# Changing a nanobody one residue at a time against a kinase regulator

The target was a nucleoside diphosphate kinase regulator from Marinilabiliaceae, and the binder was a nanobody of 126 residues. Every structure and every outcome below was computed by a model, and none has been tested at the bench.

Target sequence: MAIKQIVQQNGKVFSWNEKAITHKDYDKIMHLLREDVGKAHVSPSSLHRLYLFAVNSVKYDSNDIPKDVVTLNSEVLLANADHQRQLVKIVLPEKIHGRHDISVYSLLGLACIGSRESECLQVQHHNSKQKLFVEKIMFQPEKENVPYL

Starting binder sequence: QVQLVESGGGLVQAGDSLRLSCAASGRTSDIFMVAWFRQAPGKEREFVAAILWLIGFTYYADSVRGRFTISKDNAKNTVNLRMNSLKSEDTAIYYCAANTNDDGPGYNRPSLYDYWGQGTQVTVSS

Here is the predicted structure of the unmutated complex.
Amino acid sequence: MAIKQIVQQNGKVFSWNEKAITHKDYDKIMHLLREDVGKAHVSPSSLHRLYLFAVNSVKYDSNDIPKDVVTLNSEVLLANADHQRQLVKIVLPEKIHGRHDISVYSLLGLACIGSRESECLQVQHHNSKQKLFVEKIMFQPEKENVPYL
Amino acid sequence: QVQLVESGGGLVQAGDSLRLSCAASGRTSDIFMVAWFRQAPGKEREFVAAILWLIGFTYYADSVRGRFTISKDNAKNTVNLRMNSLKSEDTAIYYCAANTNDDGPGYNRPSLYDYWGQGTQVTVSS
Repeated sequence: MAIKQIVQQNGKVFSWNEKAITHKDYDKIMHLLREDVGKAHVSPSSLHRLYLFAVNSVKYDSNDIPKDVVTLNSEVLLANADHQRQLVKIVLPEKIHGRHDISVYSLLGLACIGSRESECLQVQHHNSKQKLFVEKIMFQPEKENVPYL
Repeated sequence: QVQLVESGGGLVQAGDSLRLSCAASGRTSDIFMVAWFRQAPGKEREFVAAILWLIGFTYYADSVRGRFTISKDNAKNTVNLRMNSLKSEDTAIYYCAANTNDDGPGYNRPSLYDYWGQGTQVTVSS
């Protein structure tokens, strides 16, 4: 298991597990949160977690975000501790269409958004913890020059 | 295509235990959640328990929490429902259901699930 370290860069302190977001995705998420406040279809806990992700993440222009970051509309191969794999695409709730789409409000979506390829995530639900691995980013809109998705 | 086949139903006495199995086949890597629902005669189909396919977190209806346990056998692509301390009100047809996307907020409504088994009868006599 790799040991993660804090890295200082250009006068800022970054942890290895610090999350990242593009300004474009930030704007989309903040718009989503404004529309969903007070609505019964989204739990207050999910709204709060997504809000904290958006405001606390390191911000990048779409052209500058590292290619190993999970962004909105990224297609990601996830793995559990038993090496079983699942392909997911992390989308805004209104964009759920077919197989593999998961809402950014979902447990897996909230865990993965803004994380890095090869990262081991700790996902918590009530008193249970499980490991989730971001095994491979199969598609990142920013890397493929389609950040407007 | 995901196919689900339930087994393990039967007639038991109140206080007994029973284990239901739901065998999944086809594109099982597409599954996000598997749930058990039940339907008693003259009643609406109601949520029993659910398990998140990849990382195994579980959800329970209040009426079964502490008595029923949902689990997944990764080697066999099977979701099991162990039902302890059975009561006459647990009598129902039990259905296994799966979805292949996750819109975030729900797990306990039948409309969230795209694939369904044919059901297995559980009857609890006093």

Residues in both chains were numbered sequentially as shown, so the binder numbers do not follow an antibody scheme.

The target site was built mostly from strands, with loops at its edge. One stretch of strand ran from L78 to Q86, another covered D101, I102 and S103, and a third ran from V123 to L132. The loops supplied H41 and the segment around I96, R99, H100 and Y105. The surface was mixed. Leucines, an isoleucine and a valine offered greasy patches, while R85, R99, K129 and K131 brought positive charge and D101 brought negative charge. Many of the remaining residues were polar.

On the binder, three loops matter most: CDR1 (around residues 27 to 32), CDR2 (around 52 to 59) and CDR3 (around 99 to 112). Each mutant below was built on the best design so far and compared with it.

## F57->Q

The first mutation replaced F57, an aromatic residue in CDR2, with glutamine. F57->Q was predicted to weaken binding to the target, and the starting design was kept. Neither version gave a pose the model was sure of, so there were no reliable contacts to compare. The swap exchanged a large aromatic ring for a polar, uncharged side chain, and the loss may mean that this position favored a greasy group.

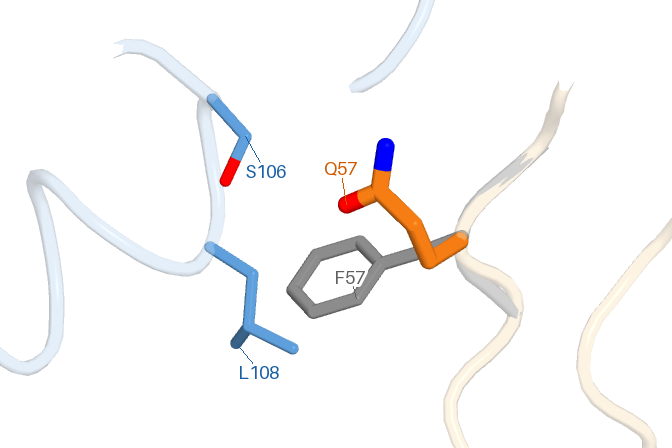
F57->Q, with the old side chain in gray, the new one in orange and target residues S106 and L108 in blue. Throughout, dashed lines are the polar contacts of just the one model drawn; the text goes by what most predictions agree on, which may be fewer bonds.

## R27->D

Next came R27, at the start of CDR1, which was changed to aspartate. The R27->D substitution reduced predicted affinity for the target, so R27 stayed. The mutation reversed the charge at this position, from positive to negative. Again the model settled on no dependable pose before or after, and the contacts could not explain the result.

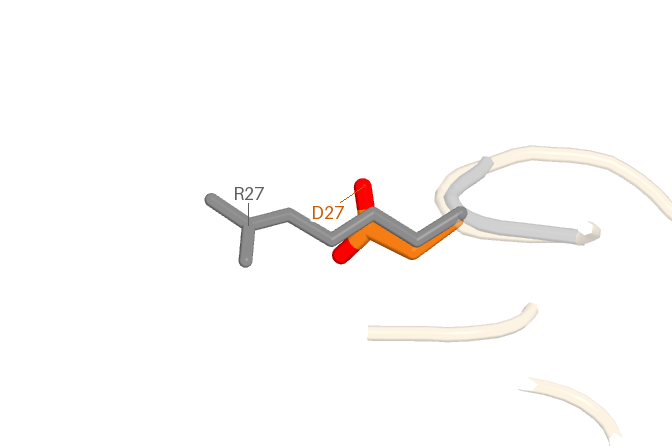
R27->D, with the old side chain in gray and the new one in orange; no target residue is close enough to be drawn.

## F32->I

F32, near the end of CDR1, was changed to isoleucine. Against the best design so far, the F32->I mutant won on predicted affinity, and it was carried forward. With F32 the pose had been uncertain. With I32 the model placed the side chain against Q86 and I102 of the target. Both residues are hydrophobic, but isoleucine is smaller and not aromatic, so it probably fitted better beside I102.

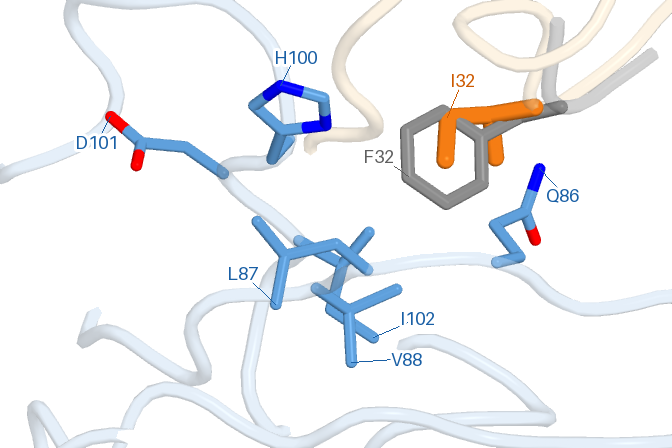
F32->I, with the old side chain in gray, the new one in orange and target residues including Q86, H100, D101 and I102 in blue.

## F57->E

Position 57 was tried again, this time with glutamate. Predicted binding after F57->E was far worse than that of the best design so far, and F57 was kept. The pose was now clear enough to show what F57 did: its ring lay over a broad patch of the target made of L107, V123, Q124, H125, S128, K129 and Q130. With E57 the model lost its confident pose. K129 might have seemed a natural partner for a negative charge, but the result suggests that the contact area of a large aromatic group mattered more here. The earlier loss with glutamine fits the same reading.

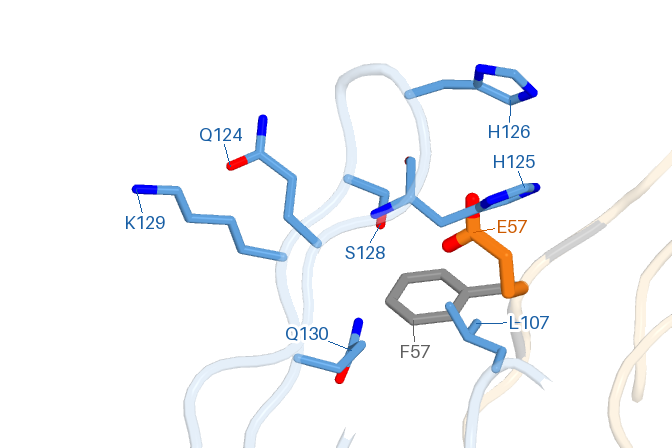
F57->E, with the old side chain in gray, the new one in orange and target residues including L107, H125, K129 and Q130 in blue.

## P105->D

P105, in CDR3, was changed to aspartate. P105->D was predicted to strengthen binding to the target and became the best design so far. Before and after, the residue rested against H41 of the target, so the listed contacts did not account for the gain. The mutation replaced a rigid, nonpolar residue with a charged one, and a polar group may simply have suited this spot better.

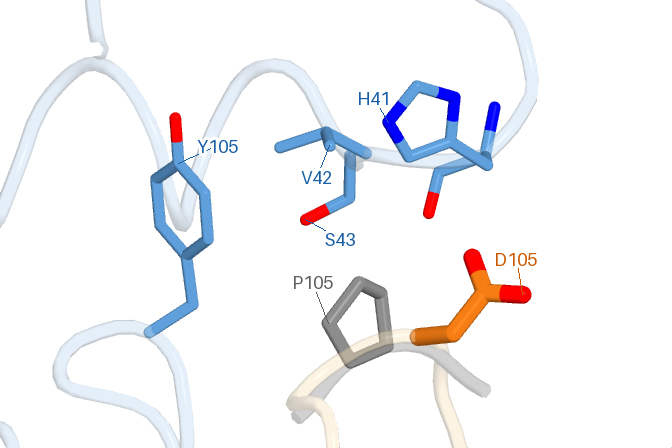
P105->D, with the old side chain in gray, the new one in orange and target residues H41, V42, S43 and Y105 in blue.

## S29->T

S29, in CDR1, was changed to threonine, which adds one methyl group and keeps the hydroxyl. The S29->T substitution was neutral with respect to predicted affinity for the target, so S29 stayed. The serine had made only slight contact with R85 and Q86, and the threonine made equally slight contact with Q86 and H100. So small a change at so light a contact would be expected to matter little.

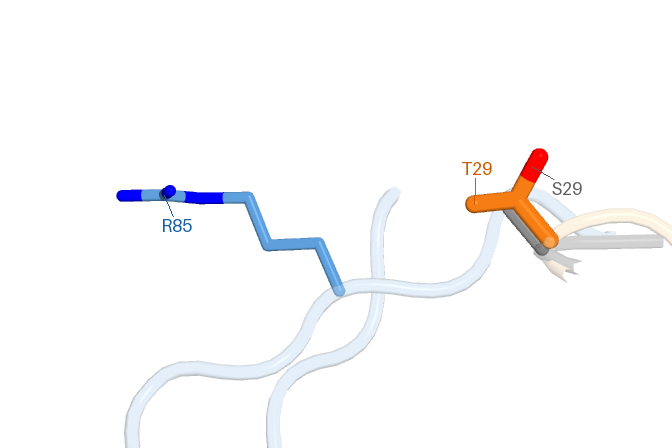
S29->T, with the old side chain in gray, the new one in orange and target residue R85 in blue.

## D102->H

D102, in CDR3, was changed to histidine. Against the best design so far, the D102->H mutant lost on predicted affinity and was dropped. D102 had paired backbone to backbone with D101 and S103 of the target and had lain against I102 and S106. H102 held no steady contact with the target. Nearby, T100 lost its contact with R99 and N101 lost its contact with D101. N74 gained an H-bond to D82, and D103 gained contact with S106, but these did not make up the difference. The bulkier ring of histidine may have disturbed the loop.

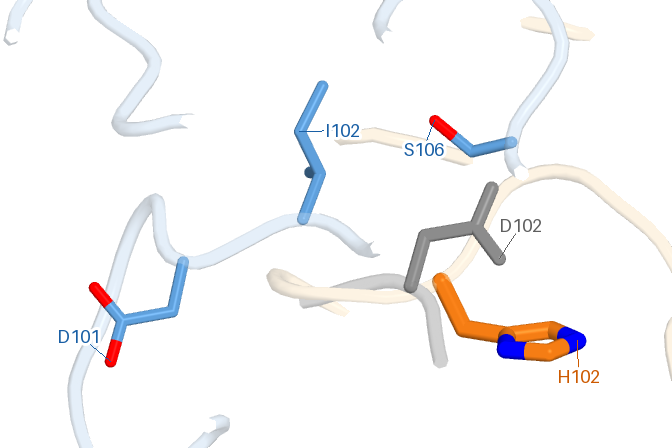
D102->H, with the old side chain in gray, the new one in orange and target residues D101, I102 and S106 in blue.

## L54->I

L54, in CDR2, was changed to isoleucine, a residue with the same atoms in a different arrangement. Predicted binding after L54->I was far worse than that of the best design so far, and L54 was kept. The leucine had lain against L78, N80 and Q86, and its backbone had formed an H-bond to N80. With I54 no confident pose remained. Since the two residues are equally greasy, the difference probably lay in shape: isoleucine branches closer to the backbone.

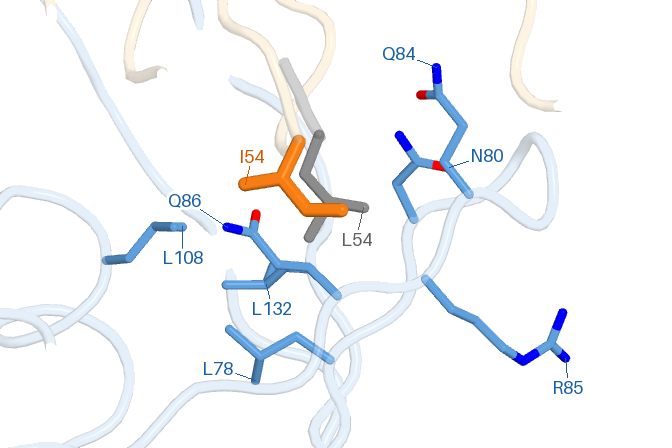
L54->I, with the old side chain in gray, the new one in orange and target residues including L78, N80, Q86 and L108 in blue.

## I32->V

I32, the CDR1 residue introduced earlier, was changed to valine. I32->V was predicted to weaken binding to the target by a wide margin, and I32 was kept. The isoleucine had rested on Q86 and I102, and the model lost that confident arrangement with valine. Valine is one carbon shorter. As the larger phenylalanine had also ranked below isoleucine, an intermediate size seemed to suit this position.

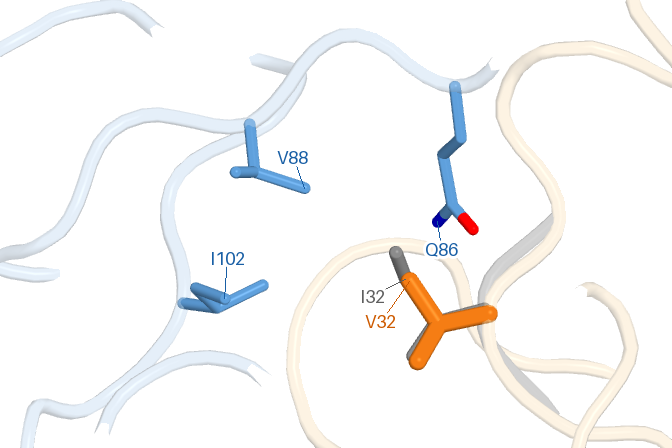
I32->V, with the old side chain in gray, the new one in orange and target residues Q86, V88 and I102 in blue.

## D30->S

D30, in CDR1, was changed to serine. The D30->S substitution greatly reduced predicted affinity for the target, so D30 stayed. The aspartate had formed a salt bridge with R99 and an H-bond to H100, and had lain against both residues. The serine kept only a faint contact with R99. T100 also lost its contact with R99, while L54 gained contact with Q84 and D105 gained an H-bond to S43. The likeliest reason for the loss is that serine carries no negative charge to pair with R99.

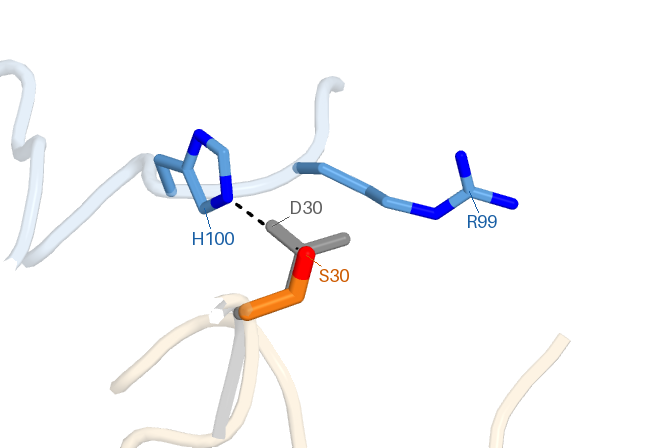
D30->S, with the old side chain in gray, the new one in orange and target residues R99 and H100 in blue.

## D105->S

D105, the CDR3 residue introduced earlier, was changed to serine. Against the best design so far, the D105->S mutant won on predicted affinity by a wide margin and was carried forward. Its direct contact did not grow: D105 had rested on H41, and S105 only brushed it. Elsewhere, N74 gained an H-bond to D82, while D30 lost its packing against R99. These contacts do not clearly explain so large a gain. Serine is small, polar and uncharged, which may have suited the loop.

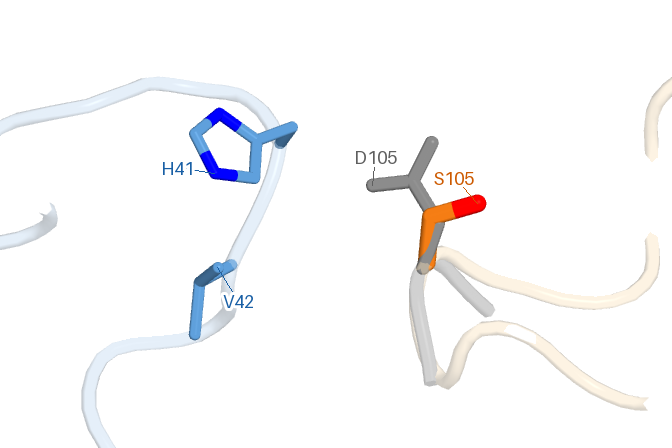
D105->S, with the old side chain in gray, the new one in orange and target residues H41 and V42 in blue.

## W53->R

W53, in CDR2, was changed to arginine. Predicted binding after W53->R was better than that of the best design so far, and the mutation was kept. The tryptophan had made only slight contact with Q86. The arginine side chain formed an H-bond to the backbone of R85 and another to Q86. In addition, the backbone of S29 gained an H-bond to Q86 and L54 gained contact with R85, while N74 lost its H-bond to D82. Arginine's capacity for several H-bonds probably suited this polar edge better than a mostly greasy ring.

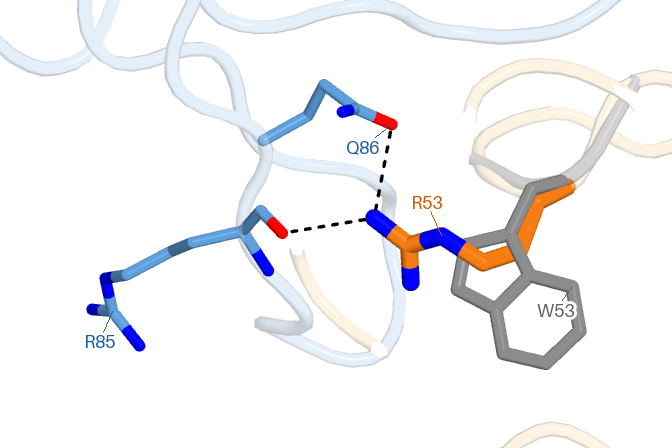
W53->R, with the old side chain in gray, the new one in orange and target residues R85 and Q86 in blue.

## D102->L

Position 102 was tried again, now with leucine. D102->L was predicted to weaken binding to the target greatly, and D102 was kept. Unlike histidine, leucine preserved the backbone pairing with D101 and S103 and the contact with I102 and S106. The one recorded loss was the H-bond from the backbone of D103 to S103. The aspartate's polar, charged character may have mattered in a way the contacts do not show.

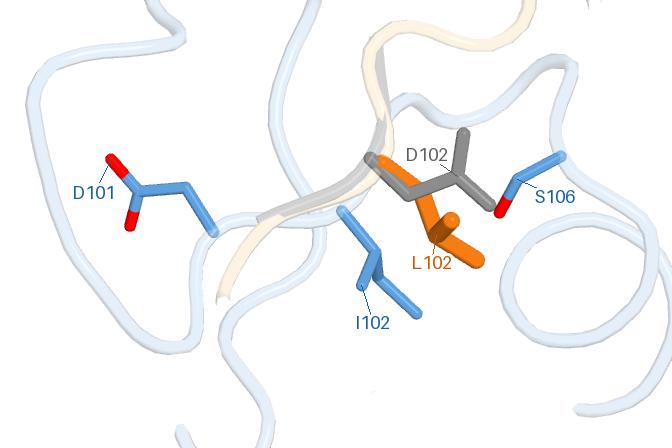
D102->L, with the old side chain in gray, the new one in orange and target residues D101, I102 and S106 in blue.

## S29->T, on the newer background

The change of S29 to threonine was repeated, now with R53 and S105 in place. The S29->T substitution was again neutral with respect to predicted affinity for the target, and S29 stayed. Residue 29 now formed an H-bond to Q86 through its backbone, and both versions made it. A bond made by the backbone need not depend on the side chain, which fits the tie.

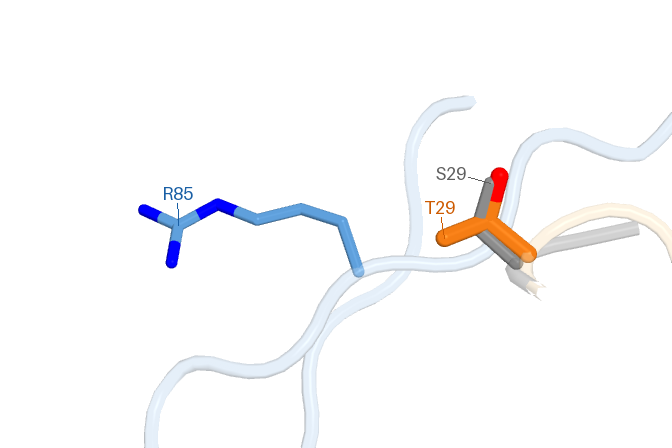
S29->T on the newer background, with the old side chain in gray, the new one in orange and target residue R85 in blue.

## G104->R

G104, in CDR3, was changed to arginine. Against the best design so far, the G104->R mutant lost heavily on predicted affinity and was dropped. The glycine had touched H41, S103, Y105 and S106 lightly, whereas the arginine touched only Y105. H-bonds made by S29, N101 and D103 disappeared, although R27 gained contact with R99. A long side chain probably could not be accommodated where glycine had none.

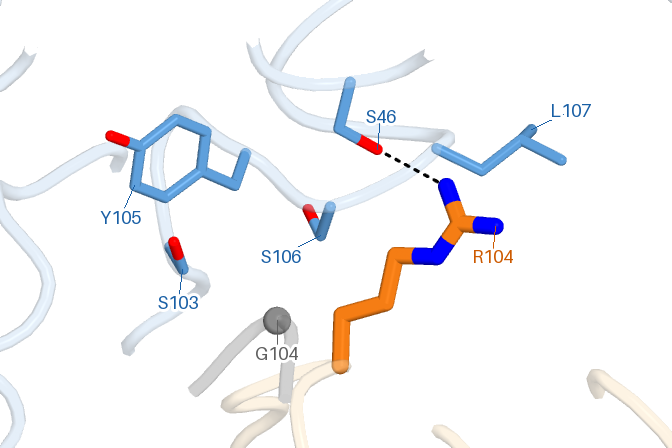
G104->R, with the old side chain in gray, the new one in orange and target residues including S103, Y105, S106 and L107 in blue.

## D102->I

Finally, D102 was changed to isoleucine. Predicted binding after D102->I was far worse than that of the best design so far, and D102 stayed. As with leucine, the backbone pairing with D101 and S103 and the contact with I102 and S106 all survived. The contacts therefore do not explain the loss, but all three replacements lacked aspartate's negative charge, and all three lost.

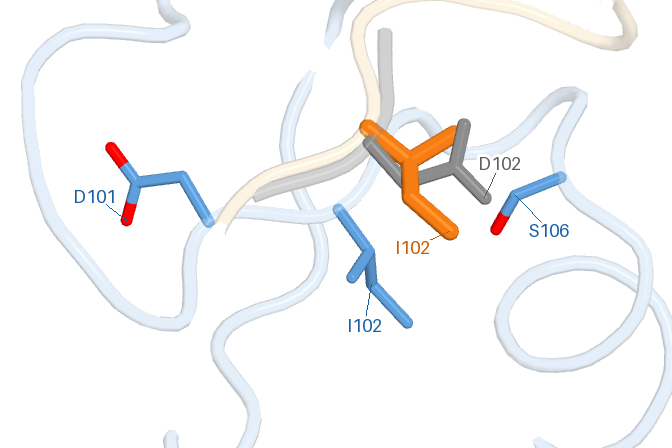
D102->I, with the old side chain in gray, the new one in orange and target residues D101, I102 and S106 in blue.

## The final design

The overall best was the design carrying F32->I, W53->R and P105->S, the last reached by way of aspartate. It was predicted to bind far better than the starting design, and its modelled interface was confident.

Final binder sequence: QVQLVESGGGLVQAGDSLRLSCAASGRTSDIIMVAWFRQAPGKEREFVAAILRLIGFTYYADSVRGRFTISKDNAKNTVNLRMNSLKSEDTAIYYCAANTNDDGSGYNRPSLYDYWGQGTQVTVSS

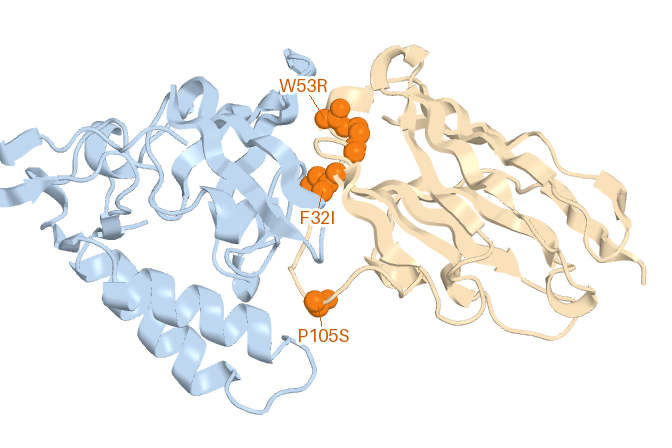
The whole final complex, with the target in pale blue, the binder in pale orange and the side chains that differ from the start as orange spheres.

## What this target wants from a binder

The predictions favored a greasy CDR2 core flanked by polar contacts. F57 needed to be a large aromatic residue over the patch from L107 to Q130, and both polar replacements lost. L54 needed leucine's particular shape against L78 and N80, while I55 added contact with L108 and V123. Position 53 favored arginine, which could bond with R85 and Q86.

In CDR1, position 32 favored isoleucine over a larger or a smaller greasy residue. D30 should keep its negative charge opposite R99 and H100. Serine and threonine were interchangeable at 29. R27 sat close to R99, a like charge, yet aspartate lost there; that test lacked a confident pose, so the question remains open.

In CDR3, D102 should stay aspartate, though the contacts leave the reason uncertain. G104 should stay small. Position 105 favored serine over aspartate and aspartate over proline, again without a clear explanation from contacts. The changes to avoid were bulk at G104, loss of charge at D30 or D102, and polar groups at F57.